Nanobody variants against the EPS8L1 PTB domain

The target was the PTB domain of human epidermal growth factor receptor kinase substrate 8-like protein 1: QYPVNHLVTFCLGEDDGVHTVEDASRKLAVMDSQGRVWAQEMLLRVSPDHVTLLDPASKEELESYPLGAIVRCDAVMPPGRSRSLLLLVCQEPERAQPDVHFFQGLRLGAELIREDIQGALHNYRSGRGE

The binder began as this nanobody, numbered sequentially like the target: QVQLQESGGGLVQAGGSLRLSCTTSGFTFSSRPMSWFRQAPGEEREFVGAINHNGGRTDYADSVKGRFTISRDNAKNTFYLQMNSLKTEDTAVYYCARIYGLSSGGRPEVWGQGTQVTVSS

The predicted pose of the binder on its target:
């Protein structure tokens, strides 16, 4: 489990001016400069079939993303930040547009978390004969 | 099922106060930021203010800053708007909303039914 701050989630194509990951990164930077990024601490857990976010105090599940819904996992450095953030792009079957989630690693950096998720994605896709 | 129910609206004279409540069910309220919006006749819904999941951060539209206070009671799954020094331009239907995603950066995705606030001169 990785202690992280969730920073923001955008719905690509539905949030004003946010159509791409680059748009999302720029909007995050603008919100950051305005003091409108409200960090929320969570635990991020990587499993063979899901990436799950838990409340640190209660351990209740807040969100869970099936690995099959994760279309991109990367470490990025939006303008105005000195440390990489974890970027997760999810396309759920019932949603018309993908979501972009930004997280900041609290103990381990975004690159290590990205590597763990990428490994789980690789195993998931390989187990499906792809 | 996600449900948001506003209450506490009514008629009040300018300079007066009202307290609105939003009772919630069907989701983990204590993990989610919440927002108040309002809509005057013939206008689009406008942002009034928002509060983060634990009440540690708030934000307000400039037009209500210093007069309105947002709070929450996570044990009661309830979210509040205290409106003081009311003006006739505060007349509107007030809506509580759950924000998309898990942070203040999301747009409202679930709306309550609304409660009418009328401020007479």
């Amino acid at each position: 489990q990785y202690p992280v701050n969730h920073l923001v989630t955008f719905c690509l194509g539905e949030d004003d001016g946010v159509h791409t990951v680059e748009d999302a990164s720029r909007k995050l930077a603008v919100m950051d400069s305005q003091g409108r990024v409200w960090a929320q601490e969570m635990l991020l857990r990587v499993s063979p079939d899901h990436v799950t976010l838990l409340d640190p105090a209660s351990k209740e599940e807040l969100e869970s993303y099936p690995l099959g819904a994760i279309v991109r996992c990367d470490a990025v450095m939006p303008p105005g930040r000195s440390r990489s953030l974890l970027l997760l792009v999810c396309q759920e079957p019932e949603r018309a547009q993908p979501d972009v989630h930004f997280f900041q690693g609290l103990r381990l950096g975004a690159e290590l978390i990205r590597e763990d998720i990428q490994g789980a994605l690789h195993n998931y896709r390989s187990g499906r004969g792809e | 099922q996600v449900q948001l129910q506003e209450s506490g609206g009514g008629l009040v004279q300018a300079g007066g106060s009202l307290r609105l409540s939003c009772t919630t069910s069907g989701f983990t309220f204590s993990s989610r930021p919440m927002s108040w919006f309002r809509q005057a006749p013939g206008e689009e819904r406008e942002f009034v203010g928002a509060i983060n999941h634990n009440g540690g951060r708030t934000d307000y539209a400039d037009s209500v800053k210093g007069r309105f206070t947002i709070s929450r009671d996570n044990a009661k799954n309830t979210f509040y708007l205290q409106m003081n020094s009311l003006k006739t331009e505060d007349t509107a239907v007030y809506y509580c909303a759950r924000i998309y995603g898990l942070s203040s950066g999301g747009r409202p995705e679930v709306w309550g039914q609304g409660t009418q606030v009328t401020v007479s001169s």

All structures and binding effects described here were computed, and none was measured.

The first variant put tyrosine in place of the binder's His53, a CDR2 residue that rested against target Gln40. It was a poorer predicted binder than the start. No reliable pose emerged, so crowding by the larger ring was only a possible explanation.

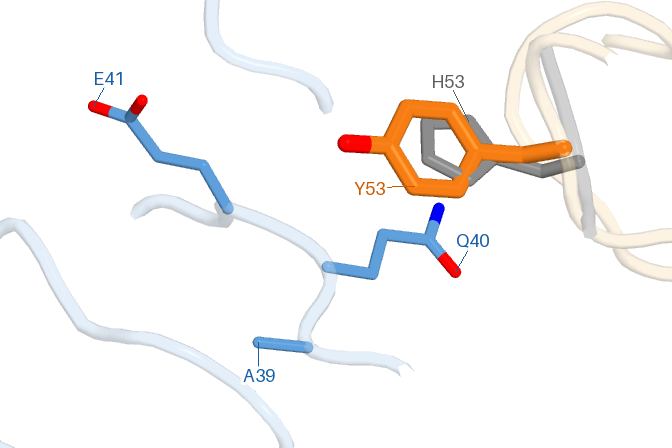
Tyrosine (new, orange) in place of His53 (old, gray), with target Ala39, Gln40 and Glu41 in blue. Only one of the repeated predictions is pictured each time, with dashes for its possible hydrogen bonds; the text follows the consensus of the predictions, so the two can differ.

Next came histidine in place of Ser31 in CDR1, whose backbone hydrogen-bonded to target Gln40. This too was a poorer predicted binder than the start. It could not be placed with confidence, leaving no contacts to explain why.

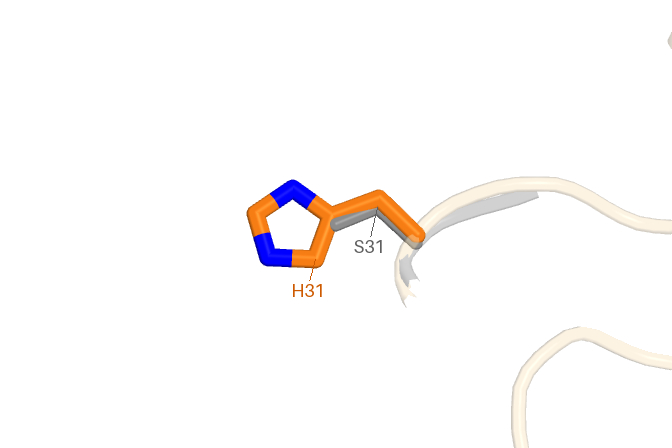
Histidine in place of Ser31, with the old binder laid onto the new pose.

In CDR3, serine went in place of Gly101, which grazed target Thr9. The result was a comparable predicted binder, and the start remained the best design so far. The pose shifted and the serine brushed target His6. Binder Arg32 traded its salt bridge with target Glu63 for one with Glu60, so gains may have offset losses.

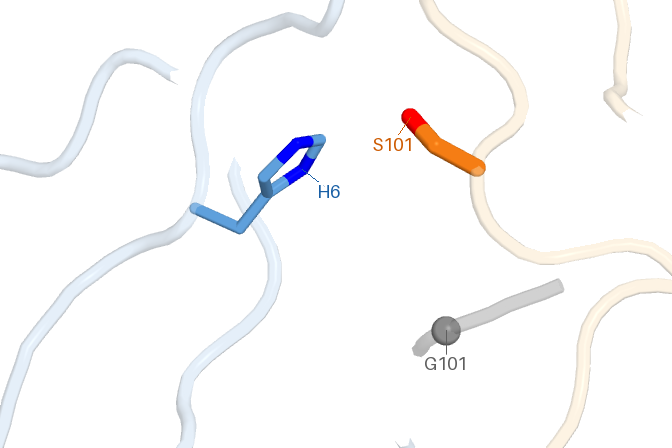
Serine in place of Gly101 near target His6, with the old binder laid onto the new pose.

The next variant paired leucine in place of Ser31, the backbone partner of target Gln40, with glycine in place of Leu102, which lay against target Met42, Leu62 and Glu63. It was a far better predicted binder and became the best design so far. Leu31 kept the backbone bond and added packing against target Asp55, Glu60 and Leu62. Gly102 only skimmed target Trp38, while binder Tyr100 reached target Glu63 and Tyr65. Leucine may have buried more surface and glycine made room for Tyr100, but their contributions were not separated.

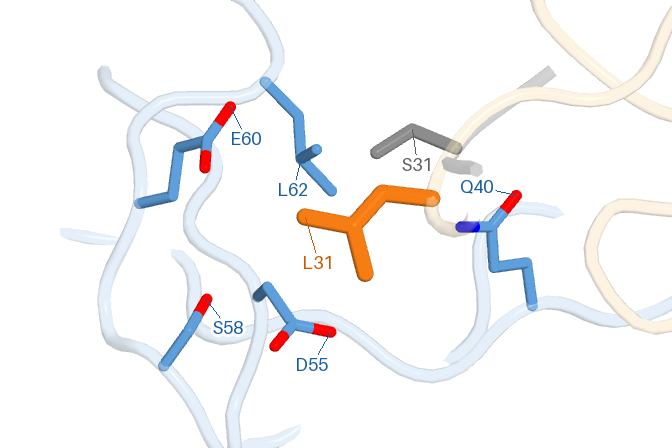
Leucine in place of Ser31, with target Gln40, Asp55, Glu60 and Leu62.

Asparagine was then tried in place of Leu31, which touched target Asp55, Glu60 and Leu62. That gave a poorer predicted binder, so leucine stayed. Asn31 held the backbone bond but packed against only Leu62 of the three, suggesting that leucine's broader nonpolar surface was useful here.

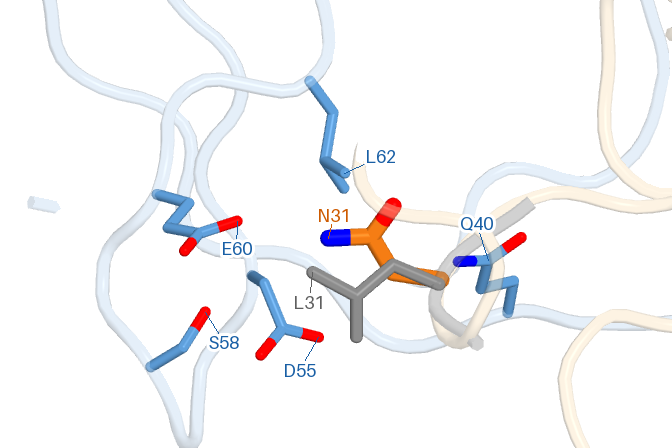
Asparagine in place of Leu31, with target Gln40, Asp55, Glu60 and Leu62.

Another variant put leucine in place of Ser103, which leaned on target Trp38, and lysine in place of Glu109, which sat near the similarly charged target Glu63. It was an equivalent predicted binder and was not kept. Leu103 met target Arg36 and Trp38, and Lys109 formed salt bridges with target Glu63 and Glu92. Binder Tyr100 lost target Glu63 and Tyr65, perhaps cancelling those gains.

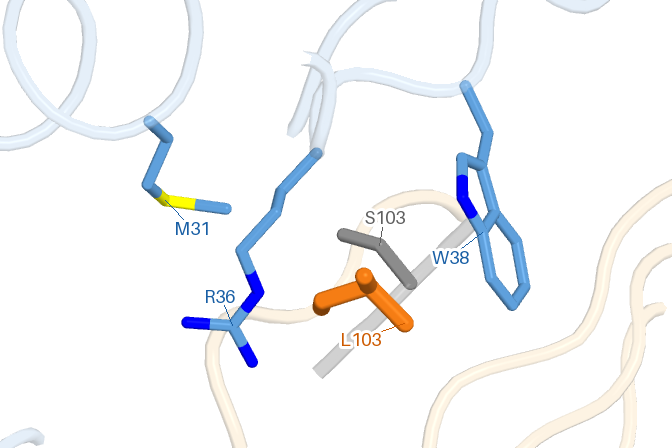
Leucine in place of Ser103, with target Met31, Arg36 and Trp38.

Proline went in place of Ser104, which hydrogen-bonded to target Arg36. The variant was a poorer predicted binder and was dropped. Proline, with no hydroxyl to offer, lay against target Arg36 and Trp38, while binder Tyr100 lost its bond to target Tyr65. The rigid ring may have bent this version of the loop unfavorably.

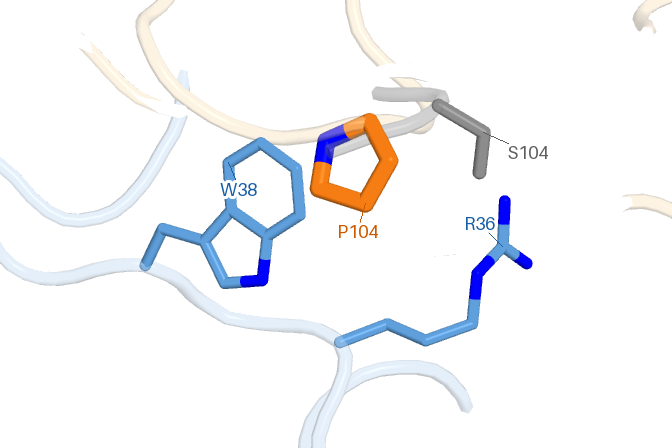
Proline in place of Ser104, with target Arg36 and Trp38.

Next was leucine in place of Tyr100, which touched target His6, Thr9, Glu63 and His101 and hydrogen-bonded to Tyr65. It was about as good a predicted binder, and tyrosine stayed. Leu100 still reached target His6, Thr9 and Glu63, implying that the ring and hydroxyl were dispensable.

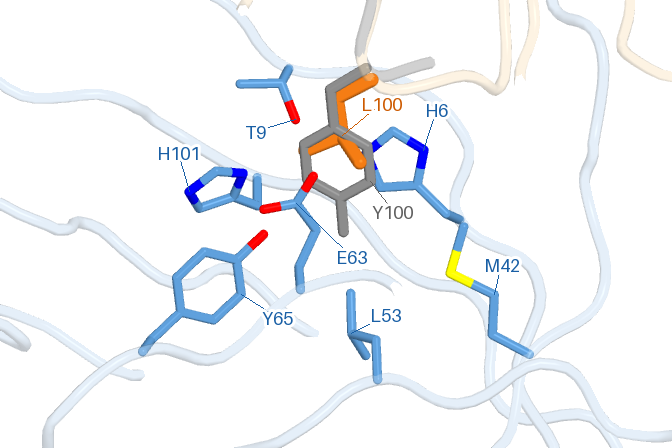
Leucine in place of Tyr100, with target His6, Thr9, Glu63, Tyr65 and His101.

Asparagine followed in place of Pro33, which lightly touched target Gln40. This better predicted binder became the best design so far. Asn33 only brushed target Trp38 and Gln40, so the contacts did not explain the gain. Removing proline may have relaxed the CDR1 backbone.

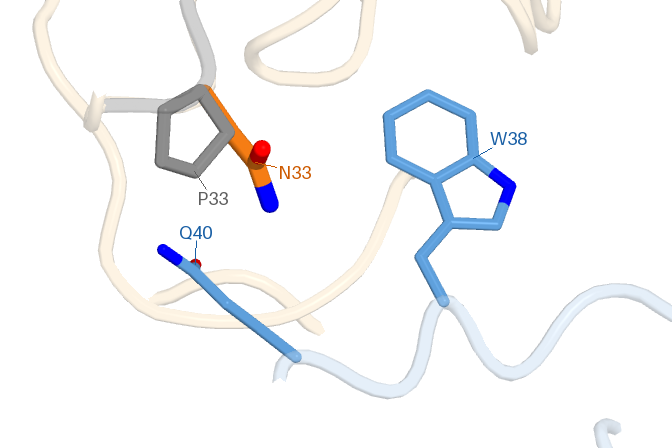
Asparagine in place of Pro33, with target Trp38 and Gln40.

One variant combined glutamine in place of His53, tyrosine in place of Thr58, threonine in place of Tyr100 and asparagine in place of Gly105. On the target, His53 had met Gln40, Thr58 had grazed Trp38, Tyr100 had lain among His6, Met42, Glu63 and His101, and Gly105 had skimmed the strand around Thr9. It was a poorer predicted binder and was set aside. In a different pose, Gln53 bonded to target His6 and Thr100 moved to target Phe10 and Asp15, with no single substitution clearly responsible.

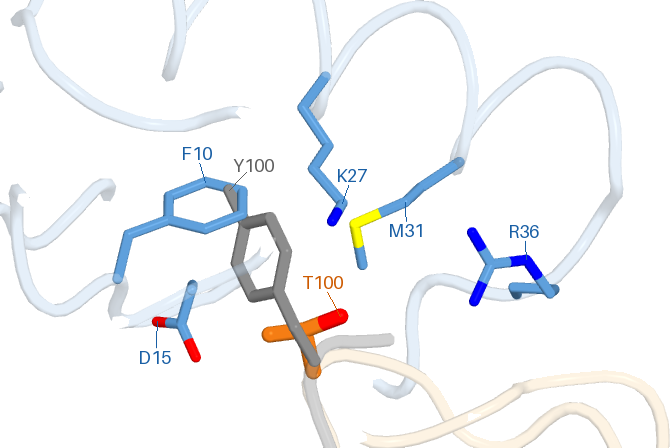
Threonine in place of Tyr100 near target Phe10 and Asp15, with the old binder laid onto the new pose.

Then came tyrosine in place of Arg32, leucine in place of both Asn33 and Tyr100, and proline in place of Ser104. Arg32 had engaged target Leu62 and formed a salt bridge with Glu63, Asn33 had brushed target Trp38, and Tyr100 and Ser104 had bonded to target Tyr65 and Arg36, respectively. The combination was a better predicted binder, and all four were carried forward.

Tyr32 kept the hold on target Leu62 without the salt bridge. Leu33 settled against target Trp38, Leu100 against target Met42 and Glu63, and Pro104 against target Arg36 and Trp38. Binder Gly102 gained backbone bonds to target His6 and Trp38. Since proline alone had been unfavorable, its effect probably depended on the surrounding residues.

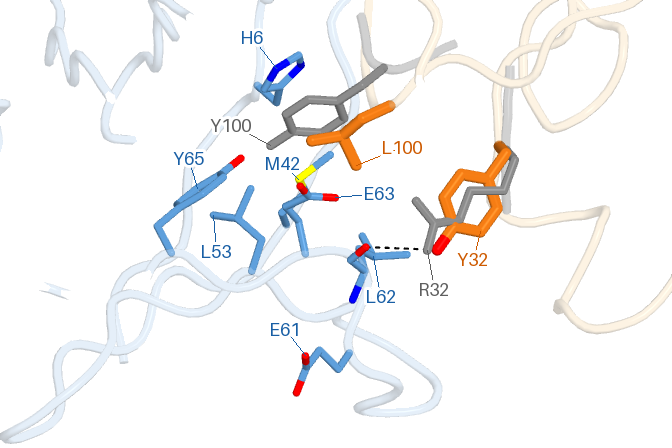
Leucine in place of Tyr100 and tyrosine in place of Arg32, with target Met42, Leu62, Glu63 and Tyr65.

Methionine went in place of Tyr32, which held target Leu62, and aspartate in place of Pro104, which lay on target Arg36 and Trp38. A far poorer predicted binder resulted, and neither was kept. The pose changed, taking Met32 to target Thr9. Asp104 hardly reached target Arg36 despite their opposite charges, so lost packing may have gone uncompensated.

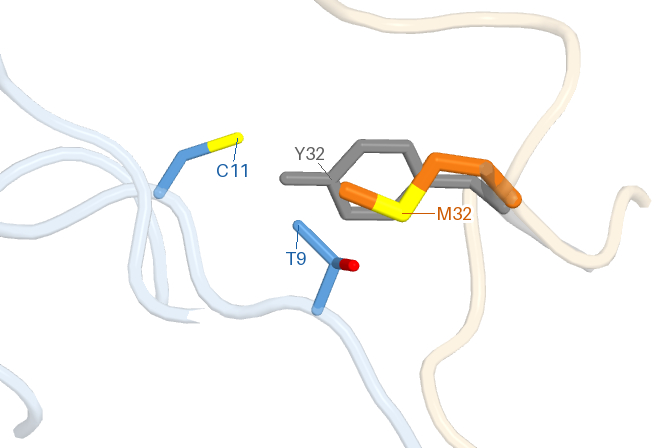
Methionine in place of Tyr32 near target Thr9 and Cys11, with the old binder laid onto the new pose.

The next variant had tyrosine in place of Asn52, leucine in place of Arg57, glutamate in place of Asp59 and lysine in place of Ser103. All four old residues contacted target Trp38, and Asp59 also formed a salt bridge with target Arg36. It was a far poorer predicted binder and was discarded. With no dependable pose, crowding around the tryptophan remained a guess.

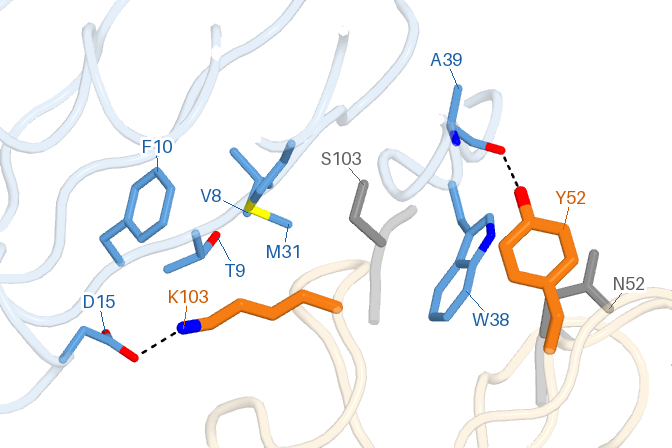
Lysine in place of Ser103 and tyrosine in place of Asn52, with target Val8, Phe10, Met31 and Trp38.

Another set put asparagine in place of Leu31, glycine in place of Leu33, serine in place of Arg57 and histidine in place of Pro108. Leu31 had covered target Asp55, Glu60 and Leu62, Leu33 and Arg57 had touched target Trp38, and Pro108 had no lasting partner. This was a similar predicted binder and was not adopted. Asn31 packed less and Gly33 lost contact, but Ser57 and binder Ala50 met target Trp38, and binder Gly101 bonded to target Gln40. Such gains may have masked the cost asparagine had shown alone.

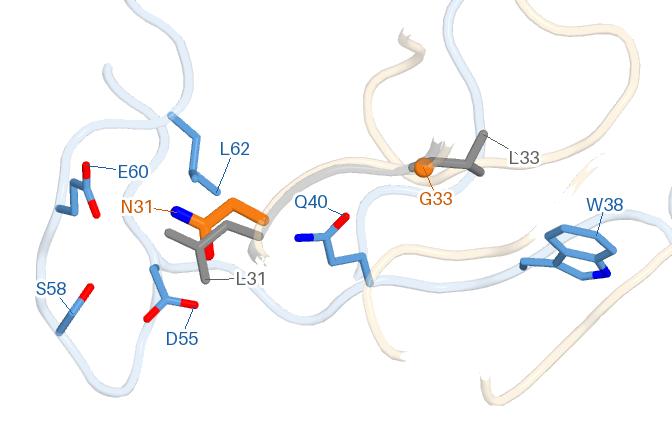
Asparagine in place of Leu31 and glycine in place of Leu33, with target Trp38, Gln40, Glu60 and Leu62.

Methionine in place of Leu33 came with serine in place of both Asn52 and Ile99, and aspartate in place of Glu109. The first two old residues touched target Trp38, Ile99 made no consistent contact, and Glu109 sat near target Glu63. The variant was a far poorer predicted binder and went no further. Met33 and Ser52 still met the tryptophan, but binder Tyr32 lost target Leu62 and Leu31 lost target Glu60, suggesting that CDR1 had been unseated.

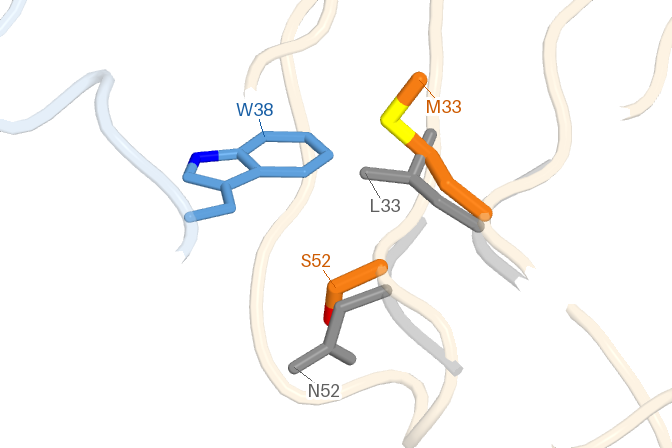
Methionine in place of Leu33 and serine in place of Asn52, with target Trp38.

Tyrosine then went in place of both Leu31 and His53, with tryptophan in place of Ser103 and glutamine in place of Arg107. Leu31 and His53 had contacted target Gln40, Ser103 had bonded to the target backbone at Leu7 and Trp38, and Arg107 had paired with the backbone of target Thr9 and the charge of Asp99. This was a far poorer predicted binder, and none was retained. The nanobody docked differently, with Tyr31 near target Tyr65, Tyr53 on target His6 and Gln107 out of contact. The three larger rings may not have fitted the earlier pose.

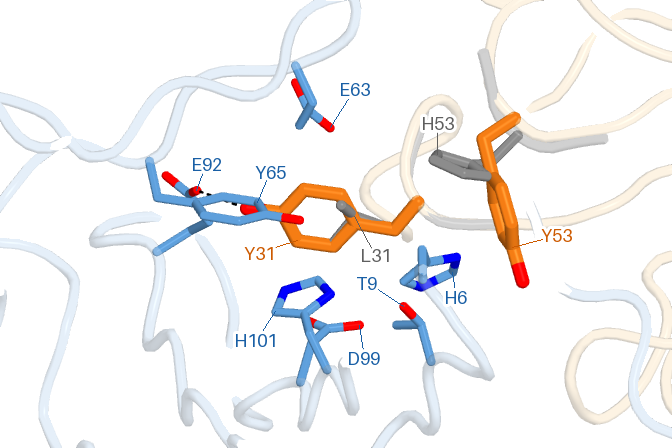
Tyrosine in place of Leu31 and His53 near target His6, Glu63 and Tyr65, with the old binder laid onto the new pose.

A CDR3 variant put glycine in place of Ser103, tyrosine in place of both Arg107 and Pro108, and alanine in place of Glu109. Ser103 and Arg107 had bonded to the target backbone, Pro108 had been free, and Glu109 had neighbored target Glu63. It was a poorer predicted binder. Tyr108 packed widely and bonded to target Glu63 and Glu92, but Gly103 and Tyr107 lacked the old backbone bonds, and the salt bridge to target Asp99 was gone. Those losses may have outweighed the new surface.

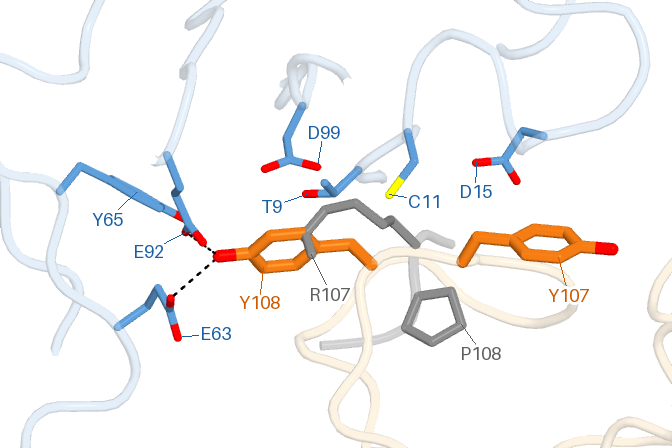
Tyrosine in place of Pro108 and Arg107 near target Cys11, Asp15, Glu63 and Glu92, with the old binder laid onto the new pose.

The best design overall, a far better predicted binder than the start, carried Leu31, Tyr32, Leu33, Leu100, Gly102 and Pro104: QVQLQESGGGLVQAGGSLRLSCTTSGFTFSLYLMSWFRQAPGEEREFVGAINHNGGRTDYADSVKGRFTISRDNAKNTFYLQMNSLKTEDTAVYYCARILGGSPGGRPEVWGQGTQVTVSS

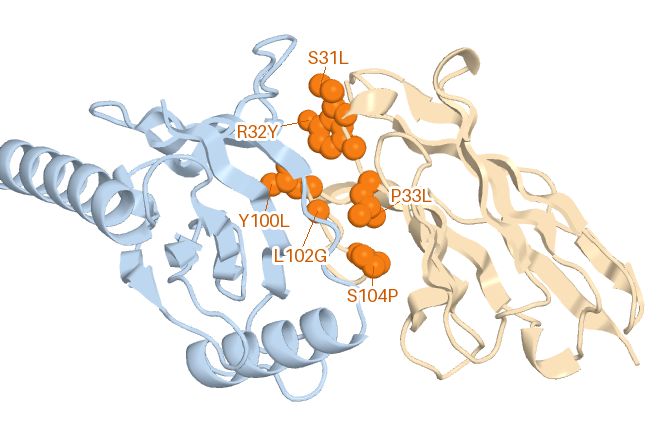
The final complex, with the target pale blue, the binder pale orange and side chains that differ from the start as orange spheres.

The predictions favored a binder that surrounded target Trp38, here with Leu33, Asn52, Arg57, Asp59 and Pro104, and offered an acid to target Arg36. In CDR1 they favored leucine at 31, a residue at 32 that both packed against and hydrogen-bonded to target Leu62, and something other than proline at 33. In CDR3 they favored leucine or tyrosine at 100, along with the hydrogen bonds that small Gly102 and Ser103 made to the target backbone and Arg107's hold on target Thr9 and Asp99, though those three were changed only in combinations.

The predictions disfavored aromatic rings at binder position 31, tyrosine at 53, and combinations that crowded target Trp38 or pulled CDR1 away from target Leu62. Added salt bridges or broader packing brought no predicted gain in several variants that gave up existing contacts to make them.